# Substitutions in a minibinder against a Sutterellaceae peptidase M15C domain

The starting design is a 67-residue minibinder that lies across a strand region and a neighbouring helix of its target, a peptidase M15C domain-containing protein from Sutterellaceae. All structures and effects on binding here come from prediction, and none has been measured.

Target sequence: MKGNSYPANCTVSREKLRYLKVLHYTADNRIRLGEMVVNQAISQDVLDVFKILFKNRYPIEKMVLIDNYGADDEKSMSENNSSAFNFRFVQGTRVLSNHSHGMAIDINPLFNPYVVKTNKGTFVSPKAGMPYVDREQNFVYKISADDLCVQEFKKRGFEWGGDWKTRKDYQHFEKTK

Starting design: DDDDDDDEFLSSEIVTYEDPDGRERKALLVYLRRNRNGRSETLPDAYLLDDPDADPDSDAFVSRPYR

Predicted starting complex, target first:
Amino acid sequence: MKGNSYPANCTVSREKLRYLKVLHYTADNRIRLGEMVVNQAISQDVLDVFKILFKNRYPIEKMVLIDNYGADDEKSMSENNSSAFNFRFVQGTRVLSNHSHGMAIDINPLFNPYVVKTNKGTFVSPKAGMPYVDREQNFVYKISADDLCVQEFKKRGFEWGGDWKTRKDYQHFEKTK
Amino acid sequence: DDDDDDDEFLSSEIVTYEDPDGRERKALLVYLRRNRNGRSETLPDAYLLDDPDADPDSDAFVSRPYR
């Protein structure tokens, strides 16, 4: 399997990155092995959260290294794949994505889309996440402001993208310095 | 604090998990009582019993160098 999440022009040292194996439940109560790459600065926090989520059977559908999707965020998210490190620039810019430092994690992204309203309309990512933009609806794998995942990441100093004001990123947890 | 020296074994169980290739595998879950900041908590350690990459670092909930 050929990976693109760590390209030749990556500015993050490999020594700053940690590989994680965790167990997680699906919504239909199966147990899967999850794999993720994160910055060493958050690796213990992330492992501690995943232990608590596993103990409480918090549903995560899939956690496969993003290189299995050729590091294609849209494809990975459309399959509801939880992921973290992916070195890339924001499309059409020279700005690094939030995941390029391994300090951000996406959970159940298909059901927890990125949403921003513009004067040209509403942008949703992944595109397949459009049915899940209305957060007043109930659906499986939904992350809400008071759920266990949000609480446990916030206890460890992470922000949840669902709390952001000008845009929403309901899948997204990040720890900035 | 003394939580590293005296974790208390509570129970263990074997569970079945699916690896990333879709194969059924077994893990041993070990539940320990740990004292952190004067609070008792129970969280599992997980040992992947038939991981094909089995080496000393094959356990779950443990970080490894990225290669």
């Amino acid at each position: 399997m050929k990976g693109n999440s760590y390209p030749a022009n990556c500015t993050v040292s490999r020594e700053k990155l940690r590989y994680l194996k965790v167990l997680h439940y699906t919504a239909d109560n199966r147990i899967r092995l999850g794999e993720m790459v994160v910055n060493q600065a958050i690796s213990q926090d992330v492992l501690d959260v995943f232990k608590i989520l596993f103990k409480n059977r918090y549903p995560i559908e899939k956690m496969v290294l993003i290189d299995n999707y050729g590091a294609d965020d849209e494809k990975s998210m459309s399959e509801n794949n939880s992921s973290a490190f992916n070195f890339r620039f924001v499309q059409g810019t020279r700005v690094l994505s939030n995941h390029s430092h391994g300090m951000a994690i996406d959970i159940n992204p298909l059901f927890n889309p990125y949403v921003v309203k513009t004067n040209k309309g509403t942008f949703v990512s992944p595109k397949a996440g459009m049915p899940y933009v209305d957060r007043e609806q109930n659906f499986v794998y939904k992350i809400s402001a008071d759920d266990l995942c949000v609480q446990e990441f916030k206890k460890r100093g992470f922000e949840w993208g669902g709390d952001w004001k000008t845009r929403k990123d309901y899948q997204h947890f990040e720890k900035t310095k | 604090d003394d939580d590293d020296d005296d974790d208390e074994f509570l129970s263990s169980e074997i569970v079945t998990y699916e690896d990333p290739d879709g194969r059924e595998r077994k893990a041993l879950l070990v539940y320990l009582r740990r004292n952190r900041n004067g609070r008792s908590e129970t969280l599992p350690d997980a040992y992947l019993l038939d991981d094909p990459d089995a080496d000393p670092d094959s356990d779950a909930f443990v970080s490894r160098p990225y290669r």

The binder's first strand pairs with a target strand: binder E18 makes backbone hydrogen bonds with target I31 and L33, and salt bridges with target R30 and R32. Nearby, binder V15, Y17, P20 and L48 cover a hydrophobic patch formed by target L23, I31 and L33.

Binder L29, L43 and P44 meet the target helix carrying K51, I52, F54 and K55. The binder's tail, from F61 to Y66, follows target residues L17 to L23 and is held by further backbone hydrogen bonds. Each trial below makes substitutions in the best design so far and is compared with it.

## Trial 1: T42I and F61M

The T42I and F61M variant's predicted grip on the target is tighter than the starting design's. In the binder's third strand, T42 has a backbone hydrogen bond to target K55, whereas I42 rests against that lysine, whose long carbon chain can suit a hydrophobic neighbour.

In the tail, M61 keeps the backbone bond to target K21 and the contacts with target V22, L23, K51 and F54, losing only F50. A flexible methionine may fit here more easily than a rigid ring, though either substitution could account for the gain. Both are carried forward.

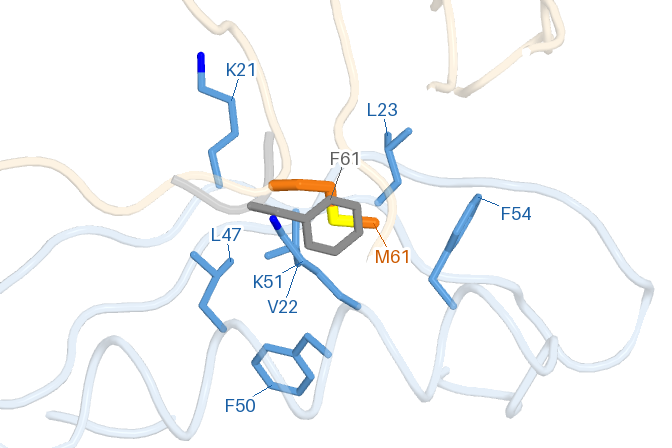
Binder F61M beside target K21, V22, L23, F50, K51 and F54, with the old side chain in gray, the new one in orange and target residues in blue. Dashes in these pictures mark polar contacts in a single prediction; the description keeps to bonds found in a majority of the models.

## Trial 2: R39Q and E41F

The complex with the binder bearing R39Q and E41F is predicted to be looser than with the best design so far. Both positions are in the third strand. Binder E41 touches target I52 and forms a salt bridge with target R156, despite lying near the acidic target E152. F41 holds no lasting contact.

Q39 removes a positive charge near target R156 but finds no partner of its own. The lost salt bridge plausibly outweighs any relief of repulsion, and neither substitution is kept.

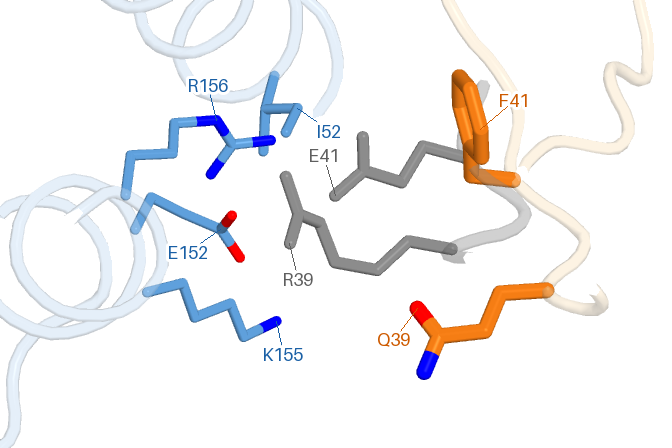
Binder E41F and R39Q with target I52, E152, K155 and R156.

## Trial 3: R64L

Introducing R64L into the binder leaves its predicted affinity about unchanged. In this tail position, leucine retains both the backbone hydrogen bond and the packing with target Y19, while removing a positive charge near target K21. Elsewhere, binder D59 gains a salt bridge to target K51, and binder M61 loses its backbone bond to target K21. The main hold here seems not to require arginine, but with no gain, R64 stays.

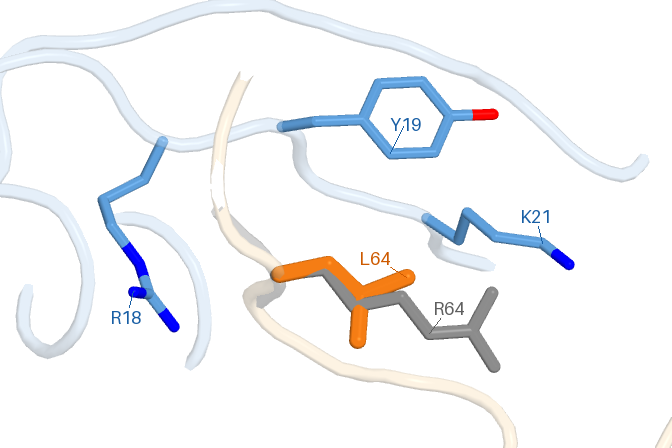
Binder R64L with target R18, Y19 and K21.

## Trial 4: R34D

The R34D variant's computed affinity for the target is maintained. Binder R34, in the second strand, sits near target K51, so reversing its charge might be expected to help. However, D34 forms no persistent contact, and the salt bridge that appears at target K51 comes from binder D59. Removing this repulsion apparently achieves little, and R34 is retained.

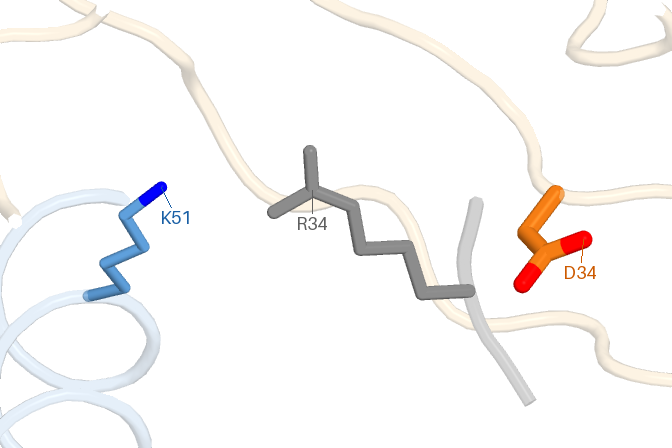
Binder R34D with target K51.

## Trial 5: P44W

P44W is a predicted loss for binding. Binder P44 lies in the loop between the third and fourth strands, against target K51. Tryptophan keeps that contact, adds a backbone hydrogen bond to the same lysine and reaches target F54.

These local gains do not explain the result. Binder Y31 does lose contact with target K55, so the large ring, or the loss of proline's rigidity, may disturb the fit along the helix. Proline stays.

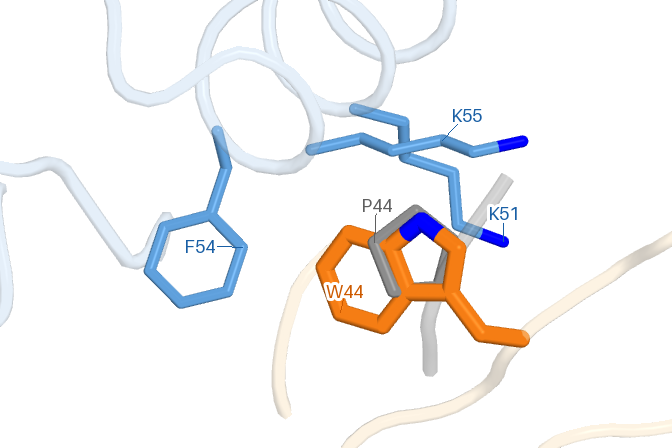
Binder P44W with target K51, F54 and K55.

## Trial 6: L29I

By the model's reckoning, the L29I variant is a stronger binder than the best design so far. Both side chains sit against target F54 from the binder's second strand. Elsewhere, binder L43 gains contact with target D48, and binder E18 loses its packing against target R32.

The contacts offer no clear explanation. Isoleucine branches close to the backbone and generally favors strands, so it may steady the sheet or fit the aromatic ring better. L29I is carried forward.

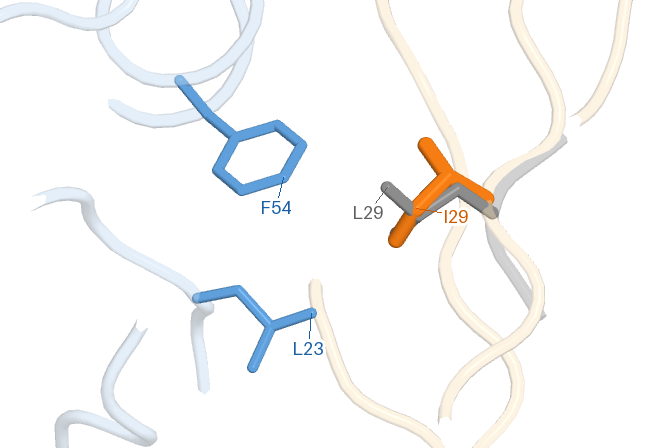
Binder L29I with target L23 and F54.

## Trial 7: E41D and P65A

With E41D and P65A, the modelled grip on the target is no tighter or looser than before. Binder D41 is shorter than glutamate but still touches target I52 and forms the salt bridge with target R156. In the tail, P65 lies against target R18, which A65 only grazes.

Set beside trial 2, this suggests that a negative charge at position 41 matters more than its exact reach, although both trials include a second substitution. Neither change is adopted.

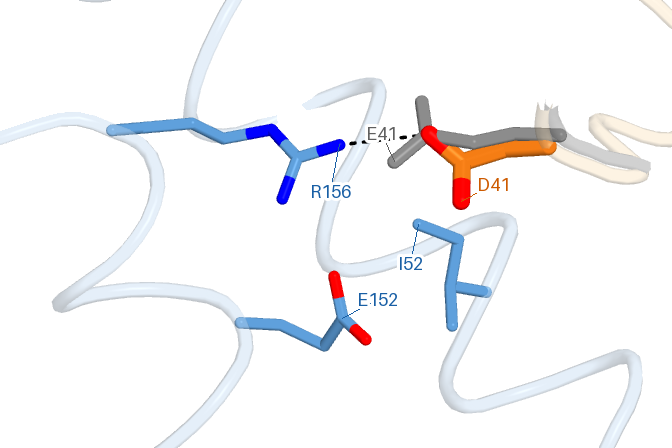
Binder E41D with target I52, E152 and R156.

## Trial 8: R39F and A60V

The complex formed with R39F and A60V is likely looser, according to the prediction. Binder F39 trades the repulsion near target R156 for contact with target K155, and binder E41 gains a salt bridge to that lysine. In the tail, A60 hardly reaches the target, whereas V60 touches target V22 and L23.

The visible cost is binder P44's backbone hydrogen bond to target K51. The contacts do not show which substitution is responsible, and both are discarded.

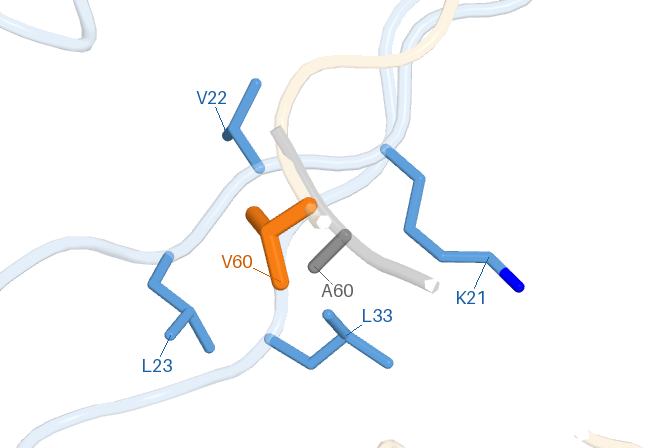
Binder A60V with target K21, V22, L23 and L33.

## Trial 9: P20L and A60E

Introducing P20L and A60E increases the binder's predicted affinity. In the loop after the first strand, L20 keeps proline's contact with target L33 and extends to target E35. In the tail, E60 lies along target K21 and forms a salt bridge with it, a natural match for lysine that alanine cannot offer.

Binder L48 also regains contact with target L33, and binder R64 adds a backbone hydrogen bond to target R18. Better hydrophobic coverage and the new charge pair could each contribute. Both substitutions are carried forward.

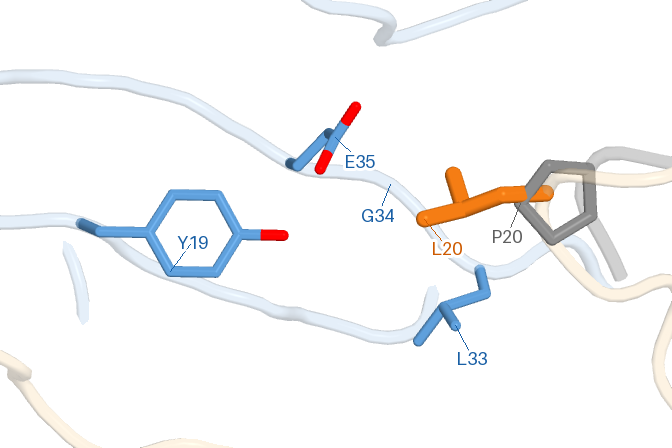
Binder P20L with target Y19, L33, G34 and E35.

## Trial 10: R39V and R64L

The predicted affinity of the R39V and R64L variant decreases. Binder V39 makes no sustained contact with the target. L64 preserves the interactions with target Y19 but lacks the recently gained backbone bond to target R18, and binder L48 slips off target L33.

R64L alone is neutral in trial 3, which casts suspicion on R39V. However, the design has changed since then, and R64 now has an additional bond to lose. Both arginines stay.

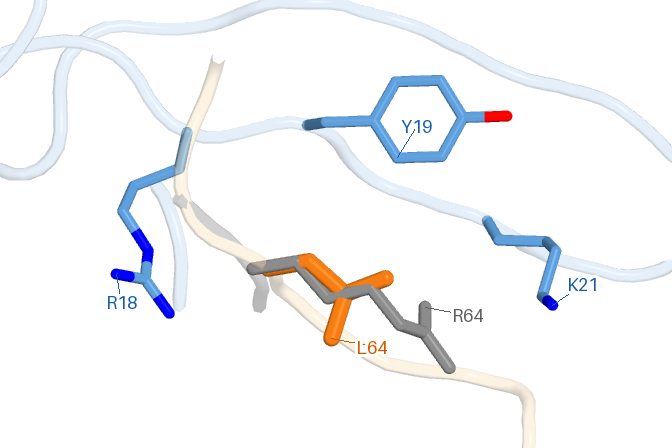
Binder R64L with target R18, Y19 and K21.

## Trial 11: Y17M and Y31Q

Together, Y17M and Y31Q are a computed loss for binding. In the first strand, M17 touches the same target residues as tyrosine: L23, I31 and L33. In the second strand, Y31 leans on target K55, while Q31 scarcely meets it.

Binder P44 also loses contact with target K55, as does binder L48 with target L33. Broad aromatic rings may cover these surfaces better than narrow, flexible side chains, though the two effects cannot be separated. Both tyrosines are retained.

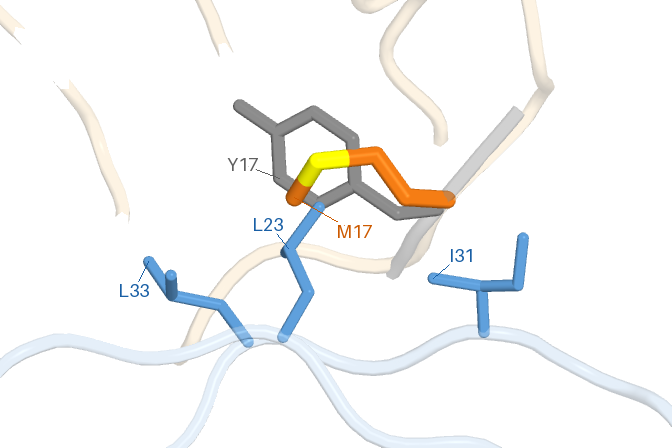
Binder Y17M with target L23, I31 and L33.

## Trial 12: I42R

The model rates the I42R variant a weaker binder than the best design so far. Binder R42 still lies against target K55, but now brings a positive charge next to the lysine's own. Repulsion is a plausible cause, since isoleucine supplies the contact without the charge. I42 stays.

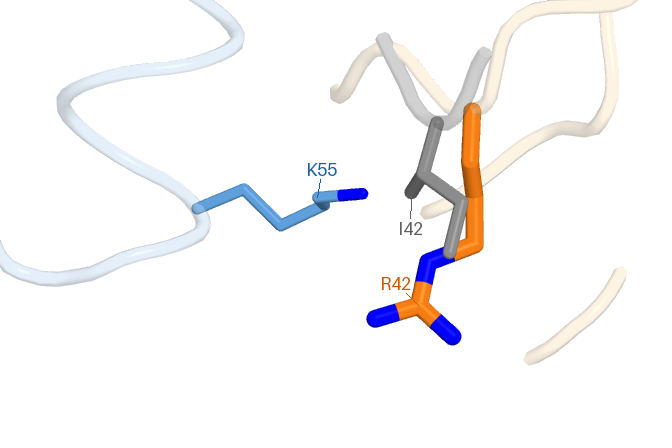
Binder I42R with target K55.

## Trial 13: S63D and P65T

The S63D and P65T variant's grip on the target is predicted to be looser than before. Binder S63 hydrogen-bonds to target S43 and R18, with a backbone bond to the arginine as well. D63 keeps the bond to target S43 but replaces those to R18 with a salt bridge and packing. Binder position 65 has only marginal contact as either proline or threonine.

Nearby, binder R64 loses its backbone bond to target R18, and binder E60 no longer lies along target K21. The new charge pair may not compensate for a less well seated tail. Neither substitution is kept.

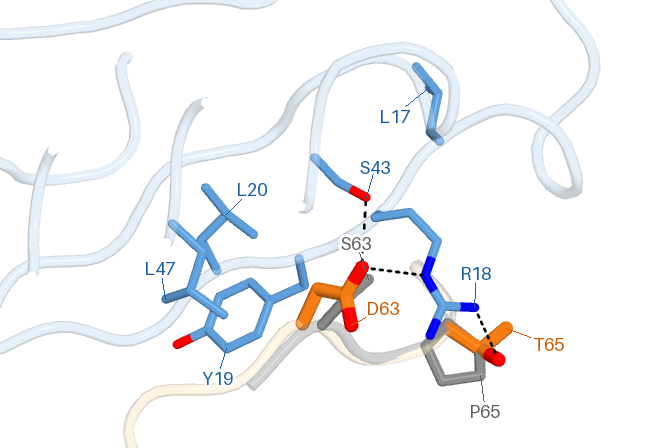
Binder S63D and P65T with target L17, R18, Y19, S43 and L47.

## Trial 14: L48F and M61F

The complex with the binder bearing L48F and M61F is predicted to be far looser. In the fourth strand, F48 extends leucine's contact with target L33 to target K21 and L23. In the tail, F61 adds target L47 and F54 to methionine's contacts, while binder E60 loses its packing against target K21.

Both rings touch target L23, so crowding is a possible explanation for such a large drop despite the wider contact. M61F also reverses part of trial 1, but neither trial isolates that position. L48 and M61 remain.

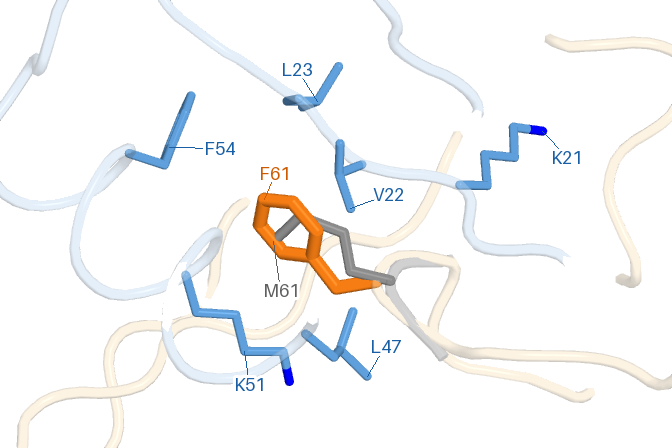
Binder M61F with target K21, V22, L23, L47, K51 and F54.

## Trial 15: R36I and L48H

Introducing R36I and L48H lowers the binder's modelled affinity. Binder R36, in the second strand, lies against target D48 and forms a salt bridge with it, whereas I36 only brushes that aspartate. The more polar binder H48 gives up leucine's contact with target L33.

Binder D59's salt bridge to target K51 also disappears. Each substitution removes a chemically well-matched interaction, so either could contribute, and neither is adopted.

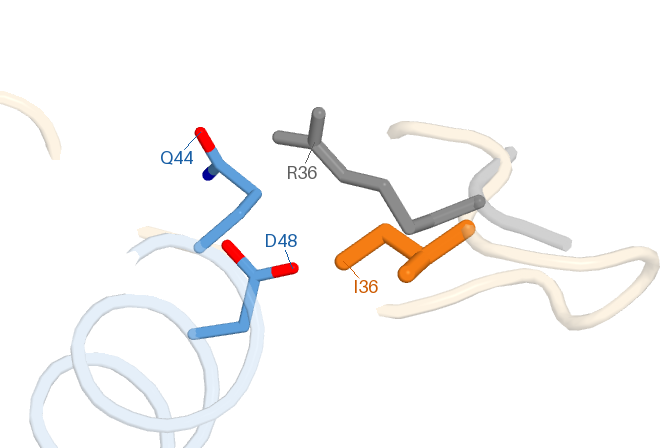
Binder R36I with target Q44 and D48.

## The final design

The best design overall comes from trial 9 and carries P20L, L29I, T42I, A60E and F61M. It is predicted to bind far better than the starting design, and its modelled interface is confident.

Final sequence: DDDDDDDEFLSSEIVTYEDLDGRERKALIVYLRRNRNGRSEILPDAYLLDDPDADPDSDEMVSRPYR

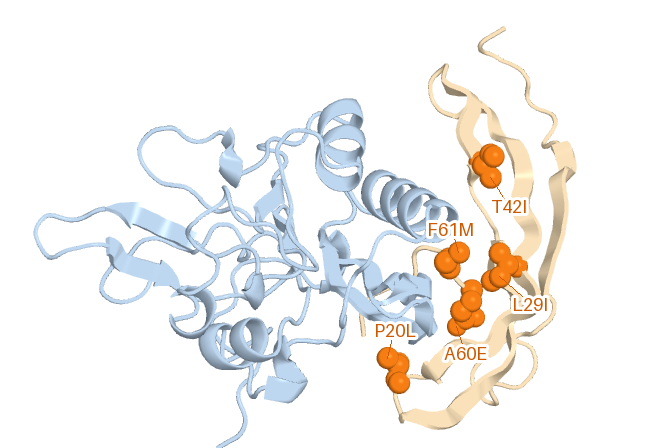
The whole final complex, with the target in pale blue, the binder in pale orange and the side chains that differ from the start as orange spheres.

## What this target wants from a binder

The predictions favor a binder that pairs its backbone with the target's strands and covers the adjacent hydrophobic surfaces. Binder E18 and Y66 anchor the two stretches of pairing, though neither is varied here. Around target L23, I31 and L33, the favored design has tyrosine at binder position 17, leucines at 20 and 48, and methionine at 61. Along the target helix, it has isoleucine at binder position 29 against F54, proline at 44 against K51, and Y31 and I42 against K55. Of the adopted substitutions, only L29I is tested alone.

The predictions also favor keeping well-placed charge pairs: binder E60 with target K21, an acid at binder position 41 with target R156, and binder R36 with target D48. Serine at binder position 63 appears to suit the tail's hydrogen bonding to target R18.

They disfavor arginine at binder position 42, tryptophan at 44 and, most strongly, phenylalanines at both 48 and 61. Extra contacts and relief of nearby like charges are unreliable guides: R34D brings no predicted gain, and every variant replacing binder R39 fares worse, although always with a second substitution present.